The site on this target, the UPF0225 protein SAMN06296378_1899 from Salinibacterium xinjiangense, posed a mixed chemical problem. Aromatic and aliphatic side chains lay among acidic and polar ones, so a binder had to cover nonpolar surface without stranding groups that need water or a hydrogen-bonding partner. Nothing here was measured: all structures and outcomes came from structure prediction.

Target sequence: MKERARELKAFVGDEAARCPCRSGLRYGECCKPLHAGTSPAPTAERLMRSRFSAFATDDARYLLATWHSSTRPAGLTLDGTLRWTRLEILSRSRGGMLDNEGTVEFVAHFHSPDGRGSQRENSRFIRESGAWSYLDGVVE

Starting minibinder, 67 residues: QARRPREYSEEEQLEIARRFLEAGYAGAPEPTFRRWLREQGIPASEAQVRRMYREYGYGPQFRRALR

Co-folded model of the target and the binder:
């Protein structure tokens, strides 16, 4: 049994813990309703935060479900040797409650067997039928 | 593994990228790509790993490269 995988599952189950996306809210009041499907993300940024939390909690199902169908991979393998640690939102363009498209530029931080690292991406999002989906992005 | 690997053509790099995506690693960071290359027996220097990762992208941009 992998120690990392066990910790990730425990973290997902703790609604009182701080949300992995670092919004400052508890998981149960932040990304949990989106992960559970009880409410849609109201903005592109909220979707981005929920997807980061899903990466941090090894939730491939949520990631695939929120990927736009035109760009969705056939399957998703999450690297269990990574620990996603922090999300920084750098900028946004559109993506609000009245928009149907938008972008979010961010840095996602992680630990890997090679040490600490980060990935900067400017991601595009599209809203269709009231639901935001991740479309694609440019990795820096 | 310190050997200087050969240059990969654009088409070879695209095929490597396609296989990485088919293995399910869309959106994965560069260390995952580096480890995967090692597992596939594809020699690459640190500079080649970084160049392939940045040039072709390993998420949605990668999909565009395959079209």
């Amino acid at each position: 049994m992998k120690e990392r995988a066990r910790e990730l599952k425990a973290f997902v189950g703790d609604e009182a813990a701080r949300c992995p996306c670092r919004s400052g809210l508890r998981y149960g009041e932040c990304c949990k309703p989106l992960h559970a499907g009880t409410s849609p993300a109201p903005t592109a940024e909220r979707l981005m935060r929920s997807r980061f939390s899903a990466f941090a909690t090894d939730d491939a199902r949520y990631l695939l479900a929120t990927w736009h169908s035109s760009t969705r991979p056939a399957g998703l393998t999450l690297d269990g040797t990574l620990r996603w640690t922090r999300l920084e939102i750098l900028s946004r363009s559109r993506g609000g409650m009245l928009d149907n498209e938008g972008t979010v530029e961010f840095v996602a931080h992680f630990h890997s067997p090679d040490g600490r690292g980060s990935q900067r991406e400017n991601s595009r999002f599209i809203r269709e039928s009231g639901a935001w989906s991740y479309l694609d992005g440019v990795v820096e | 593994q310190a050997r200087r690997p050969r240059e990969y053509s654009e088409e070879e790099q695209l095929e490597i990228a396609r296989r990485f995506l088919e293995a399910g690693y869309a959106g994965a960071p560069e260390p995952t790509f580096r480890r995967w290359l090692r597992e596939q027996g594809i020699p690459a220097s640190e500079a080649q790993v970084r160049r392939m990762y940045r040039e072709y992208g390993y998420g949605p941009q990668f999909r565009r490269a395959l079209r």

Each variant was built on and compared with the template, meaning the best design up to that point. Substitutions always refer to the binder.

## Variant 1: P29L+Y53N

Binder loop residue P29 lay against target L82, W84 and F110, while Y53 in helix 3 hydrogen-bonded to target Q119 and touched V139. For P29L+Y53N, the prediction was sharply reduced binding. No reliable placement on the target emerged. Losing proline's rigidity, tyrosine's reach or both may have been responsible.

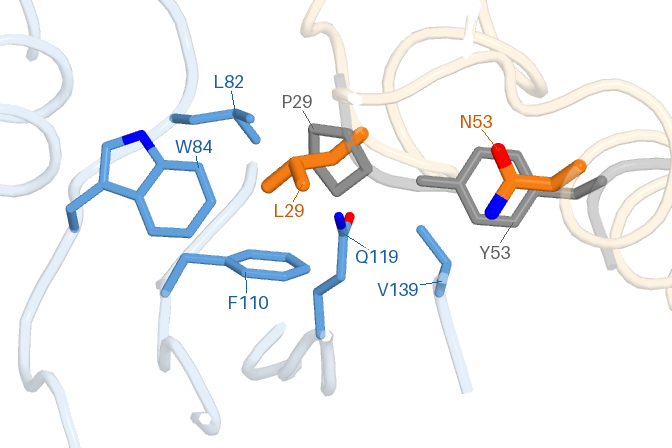
P29L+Y53N with target L82, W84, F110, Q119 and V139, showing old side chains in gray, new ones in orange and target residues in blue. Dashes in these pictures mark polar contacts in a single prediction; only those that persist from model to model count as bonds in the text.

## Variant 2: R54K

R54, in helix 3, rested against target E140. Introducing R54K left predicted affinity essentially unchanged, and the template was retained. Lysine kept the contact, suggesting that either long, positive side chain could serve here.

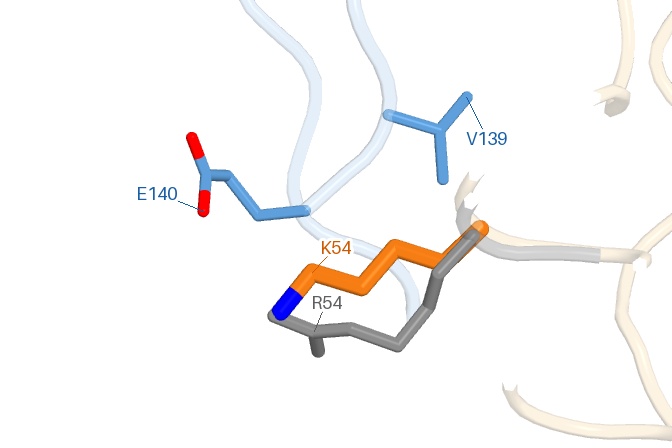
R54K with target V139 and E140.

## Variant 3: R34M+R63E+R64Q

R34 in helix 2 formed a salt bridge with target D114. In helix 4, R63 touched target T71, and R64 paired with target D136 while lying near the like-charged R124. The outcome of R34M+R63E+R64Q was a predicted loss of binding, with the binder's position left uncertain. Removing positive charge opposite the aspartates was a plausible cause, though no single substitution could be blamed.

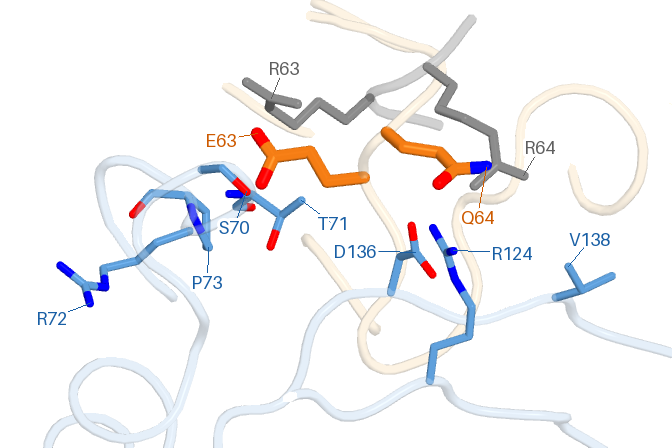
R63E and R64Q with target S70, T71, R72, P73, R124, D136 and V138.

## Variant 4: Y53W+G59N

Y53 contacted target Q119 and V139, whereas loop residue G59 had no persistent partner. Y53W+G59N was predicted to enhance binding greatly and became the template. W53 packed against both target residues without the old hydrogen bond, and N59 made no stable contact. Binder Y58 now hydrogen-bonded to target Q119 and E121 and packed against the latter. The larger ring may have helped seat helix 3, but its effect was not separated from that of G59N.

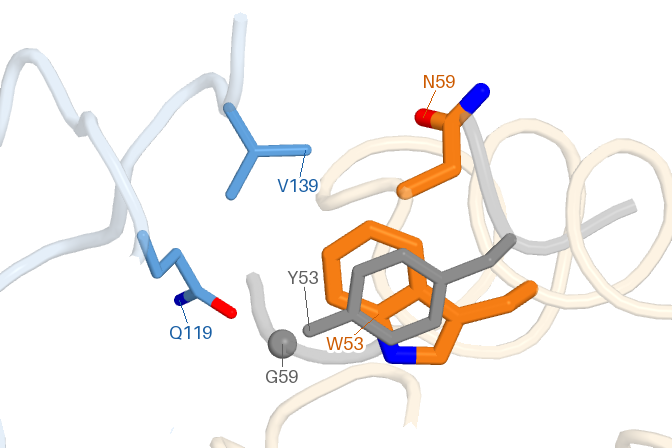
Y53W+G59N with target Q119 and V139.

## Variant 5: R35Y+R54I

R35 in helix 2 made a salt bridge with target D79, and R54 grazed target V139 and E140. Introducing R35Y+R54I greatly decreased predicted affinity. Neither replacement held a contact. Tyrosine cannot supply a countercharge to aspartate, so the lost salt bridge was a likely contributor, although the shorter, uncharged isoleucine may also have mattered.

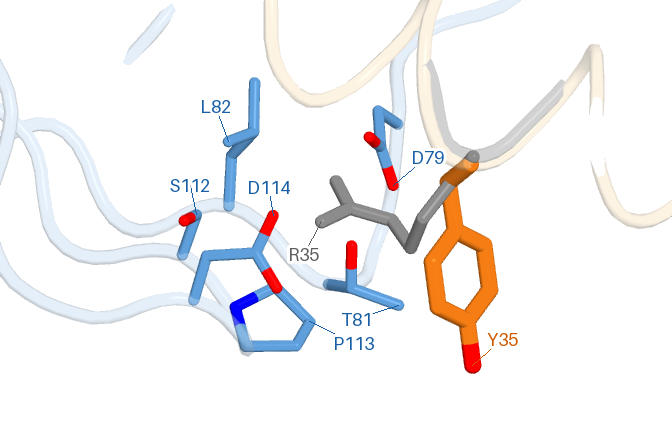
R35Y with target D79, T81, L82, S112, P113 and D114.

## Variant 6: A23T+G24L+P31S

A23, ending helix 1, and G24, in the following loop, hydrogen-bonded through their backbones to target T77. P31 in helix 2 lay against target F110. The outcome of A23T+G24L+P31S was a large predicted loss of binding, and no trustworthy complex was modelled. Glycine permits backbone angles that leucine resists, and serine offers an aromatic ring less nonpolar surface than proline, so several explanations remained open.

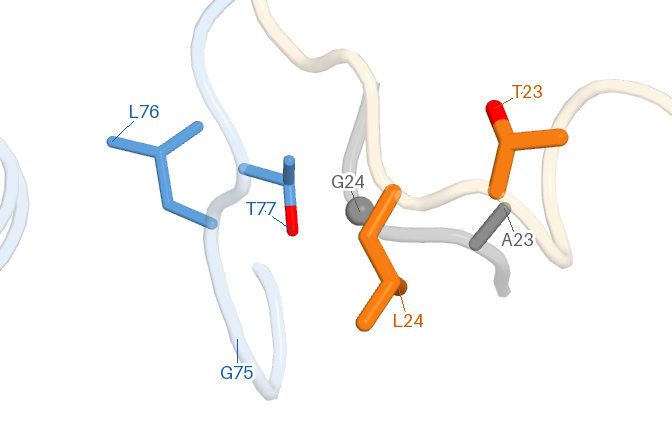
G24L and A23T with target G75, L76 and T77.

## Variant 7: G27L

G27, in the loop between helices 1 and 2, had no regular contact with the target. The prediction for G27L was enhanced binding, and it joined the template. Leucine reached target F55, W67 and Y134, while the binder shifted and its W53 lost touch with target Q119. This lone substitution probably helped by covering aromatic surface that glycine had left unused.

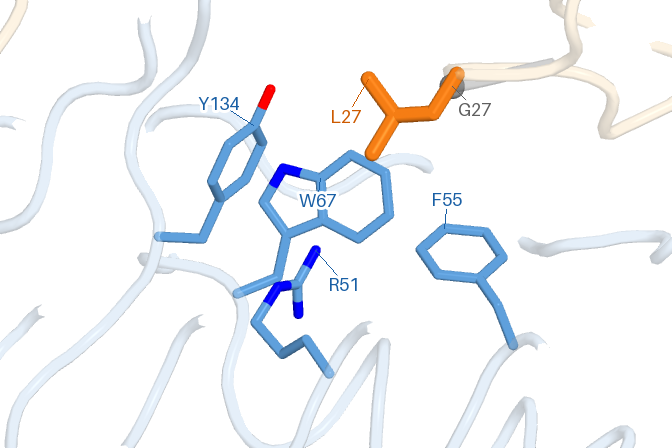
G27L with target R51, F55, W67 and Y134.

## Variant 8: R54A+R64W

In this template R54 packed against target V139 and E140, while R64 had no consistent partner. Introducing R54A+R64W decreased predicted affinity. Neither new side chain engaged the target. Alanine was presumably too short to replace arginine's packing, though a cost from the tryptophan could not be excluded.

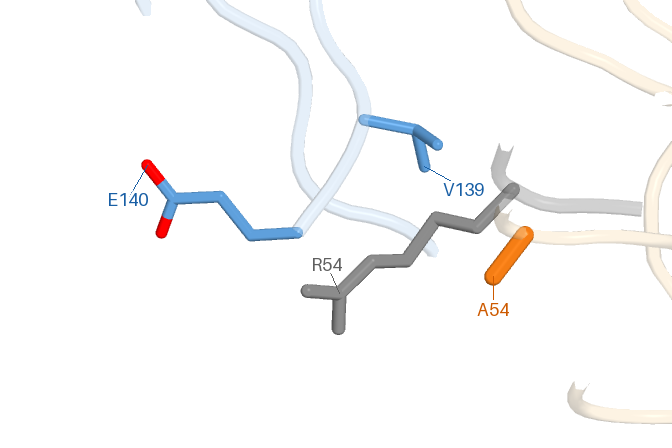
R54A with target V139 and E140.

## Variant 9: Y25M+E30V+T32A

Loop residue Y25 leaned on target T77. In helix 2, E30 brushed target Q119, and T32 both touched and hydrogen-bonded to target D79. The outcome of Y25M+E30V+T32A was a severe predicted loss of binding, with no dependable binding arrangement. The variant gave up an aromatic ring, a charge and a hydrogen-bonding hydroxyl at once, and any of these could have contributed.

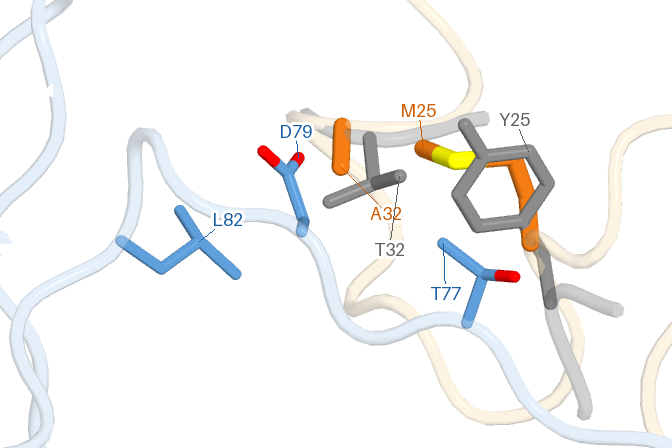
T32A and Y25M with target T77, D79 and L82.

## Variant 10: F33L

F33, in helix 2, made no lasting contact with the target. F33L was predicted to reduce binding strongly. Leucine made none either, yet the binder moved on the target. Direct contacts did not explain the loss; the ring may have supported the binder's own fold.

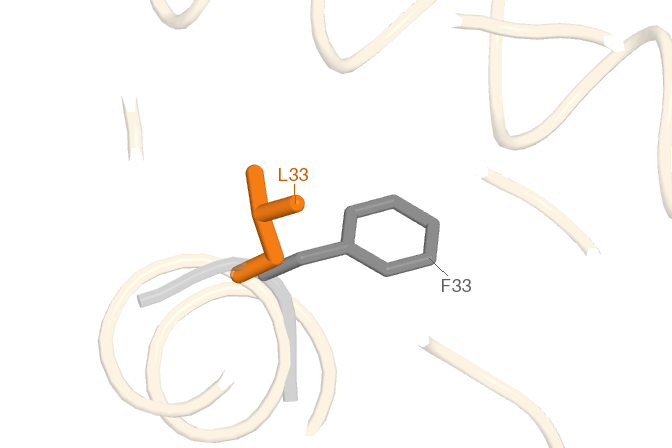
Close-up of F33L, with no target residue near enough to draw.

## Variant 11: A47R

A47, in helix 3, had no steady partner on the target. Introducing A47R left predicted affinity about the same, and it was not carried forward. Arginine found no partner either, although binder P31 gained contact with target S112. The added charge apparently had little to act on.

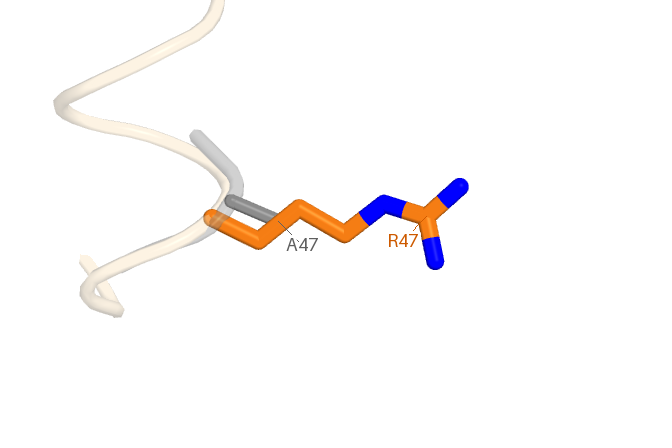
Close-up of A47R, with no target residue within drawing range.

## Variant 12: E30Q+W53P

E30 only skimmed target Q119, and W53 packed against target V139. The outcome of E30Q+W53P was a predicted loss of binding. Q30 kept its faint contact, but P53 held none, and binder Y58 lost its interactions with target Q119 and E121. In the shifted complex, binder L27 and R54 hydrogen-bonded to target Q119 and binder P31 touched target S112, evidently without compensating. Proline, which removed the ring and tends to disrupt helices, was the likelier cause.

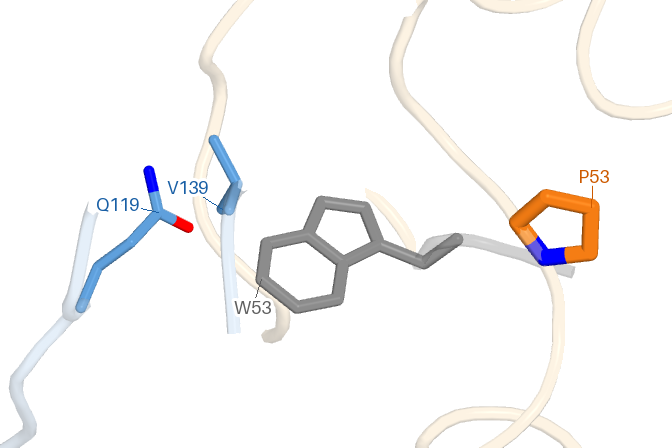
W53P with target Q119 and V139.

## Variant 13: A23P

The backbone of A23 hydrogen-bonded to target T77. For A23P, the prediction was greatly reduced binding, and the binder could not be placed with confidence. Proline lacks an amide hydrogen and constrains the chain, so it may have distorted the end of helix 1 and the backbone facing the target.

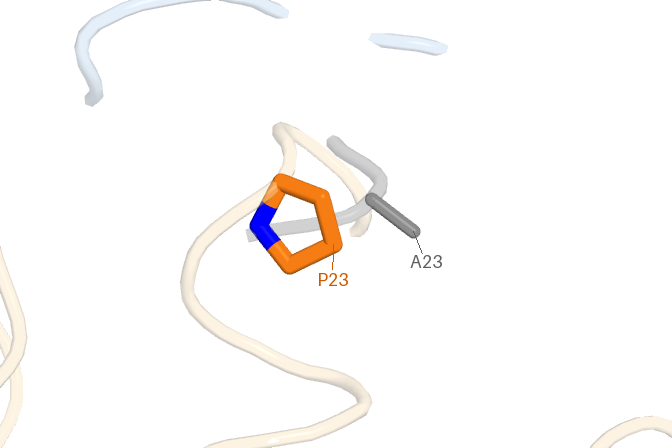
Close-up of A23P, with no target residue drawn.

## Variant 14: Y58N+N59Q

Y58 in helix 3 hydrogen-bonded to target Q119 and E121 and packed against E121 and V139. N59 by now bonded to the backbone of target G137. Introducing Y58N+N59Q decreased predicted affinity. N58 retained only target V139, and Q59 had no stable partner. As the binder shifted, its R35 lost a hydrogen bond to target T81, its P31 met target S112, and its R64 returned to target D136 and R124. Both new amides were probably the wrong length for the old hydrogen bonds.

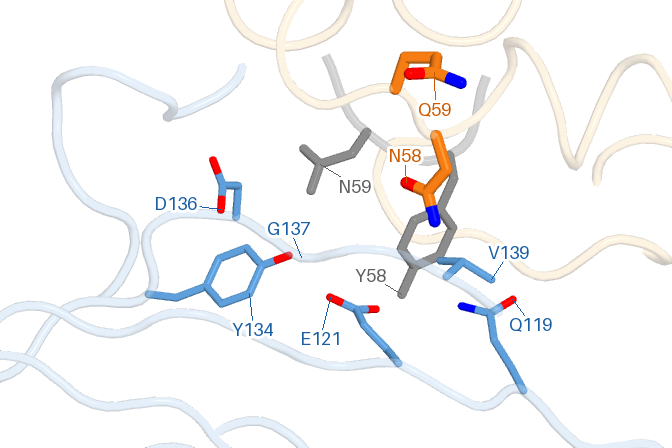
Y58N+N59Q with target Q119, E121, Y134, D136, G137 and V139.

## Variant 15: L27W

L27 sat against target F55, W67 and Y134. The outcome of L27W was a predicted loss of binding. Tryptophan kept target F55 and Y134, lost W67, and reached W84, F106 and E121, hydrogen-bonding to the last; binder Y58 also gained packing with target Q119. Wider contact therefore did not mean a better design. The rigid indole perhaps fitted this space less comfortably than leucine.

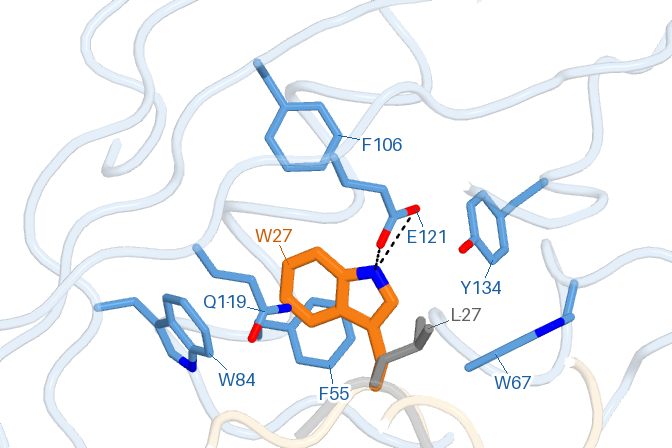
L27W with target F55, W67, W84, F106, Q119, E121 and Y134.

## Variant 16: A23M+E30Y+L66F

A23 made its backbone bond to target T77, E30 lightly touched target Q119, and L66 in helix 4 had no regular partner. A23M+E30Y+L66F was predicted to reduce binding greatly. M23 preserved the bond, while neither aromatic replacement engaged the target. Binder A26 lost target W67, and binder W53 regained target Q119. These modest changes did not account for so large a decline.

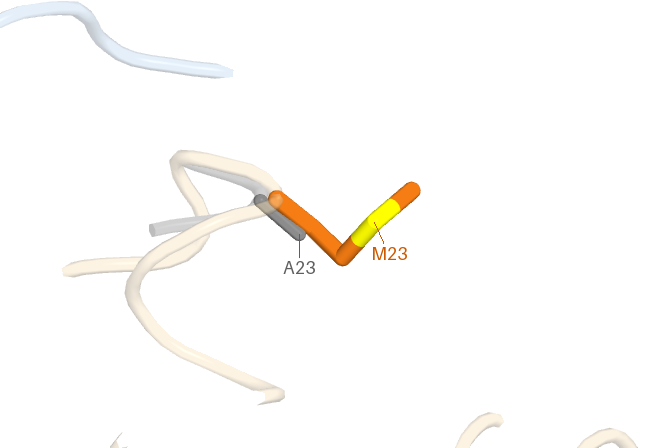
Close-up of A23M, with no target residue drawn.

## Variant 17: L14K+L37A+Q61E

L14, L37 and Q61, in helices 1, 2 and 4 respectively, all lacked persistent target contacts. Introducing L14K+L37A+Q61E increased predicted affinity, and the variant became the template. None of the replacements engaged the target, but the binder shifted: its W53 and Y58 gained packing against target Q119, and its R54 hydrogen-bonded to the backbone of target V139. The benefit seemed indirect, perhaps a resettling of the helices, and could not be assigned to one substitution.

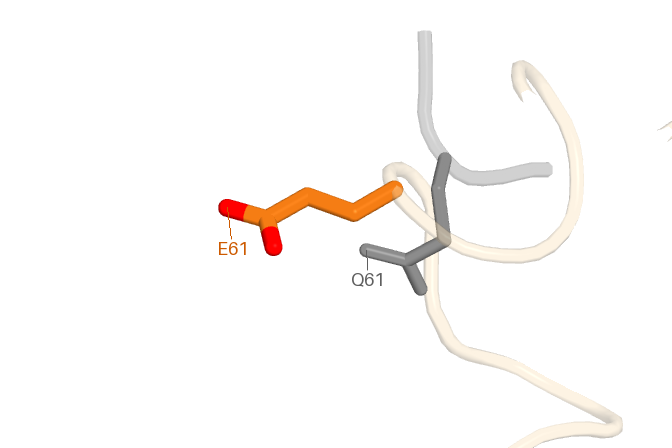
Close-up of Q61E, with no target residue near enough to draw.

## Variant 18: F33L

F33 still had no steady target contact in the new template. The outcome of F33L here was a predicted loss of binding, milder than before. L33 likewise held no contact, but binder R34 lost its salt bridge with target D114, and binder W53 lost target Q119. Binder L27 traded target Y134 for L76, while binder Y58 gained a hydrogen bond to target Y134 and packing with G137. A decline in both backgrounds suggested that phenylalanine helped position the contacting residues.

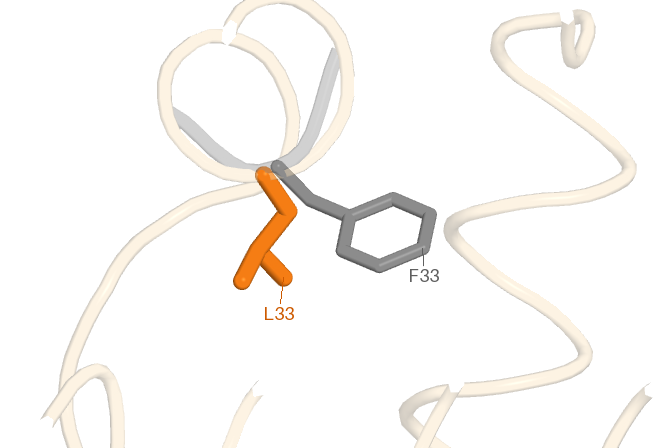
Close-up of F33L in the later template, with no target residue drawn.

## What the predictions favored

The best design was variant 17, carrying L14K+G27L+L37A+Y53W+G59N+Q61E. Its interface was modelled with confidence, and its predicted binding was far better than that of the start.

Final sequence: QARRPREYSEEEQKEIARRFLEAGYALAPEPTFRRWAREQGIPASEAQVRRMWREYGYNPEFRRALR

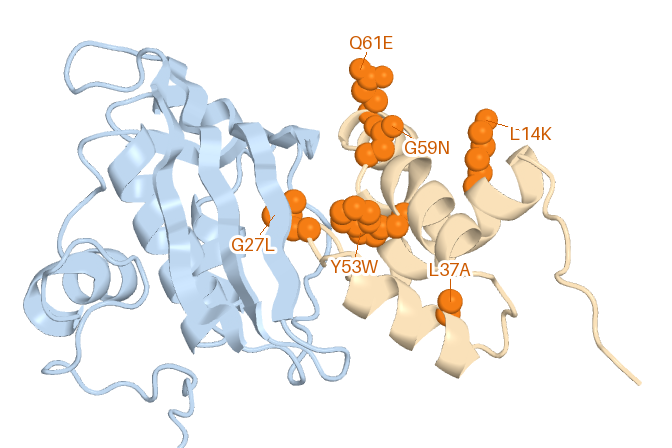
The final complex, with the target pale blue, the binder pale orange and side chains that differ from the start as orange spheres.

The predictions favored a binder whose first loop lay closely along the target. Binder A23 and G24 supplied backbone hydrogen bonds to target T77, Y25 packed beside them, and A26 met target W67 and P73. At binder position 27, leucine suited target F55, W67 and Y134 better than either glycine or tryptophan. Binder P29 and P31 offered compact nonpolar rings to the patch around target F110.

The acidic residues were met by polar or positive partners: binder T32 and R35 for target D79, R34 for target D114, and R64 for target D136. Helix 3 fared best with aromatic W53 and Y58 over target Q119 and V139, the tyrosine also bonding to Q119 and E121, and with a long, positive side chain at 54. Many of these preferences rested on combined substitutions and so were less certain than that at 27.

The predictions argued against proline at binder position 23, tryptophan at 27 and leucine in place of F33, even though that ring never held a target contact. More tentatively, they disfavored removing the arginines that faced target aspartates or shrinking the aromatic side chains of helix 3.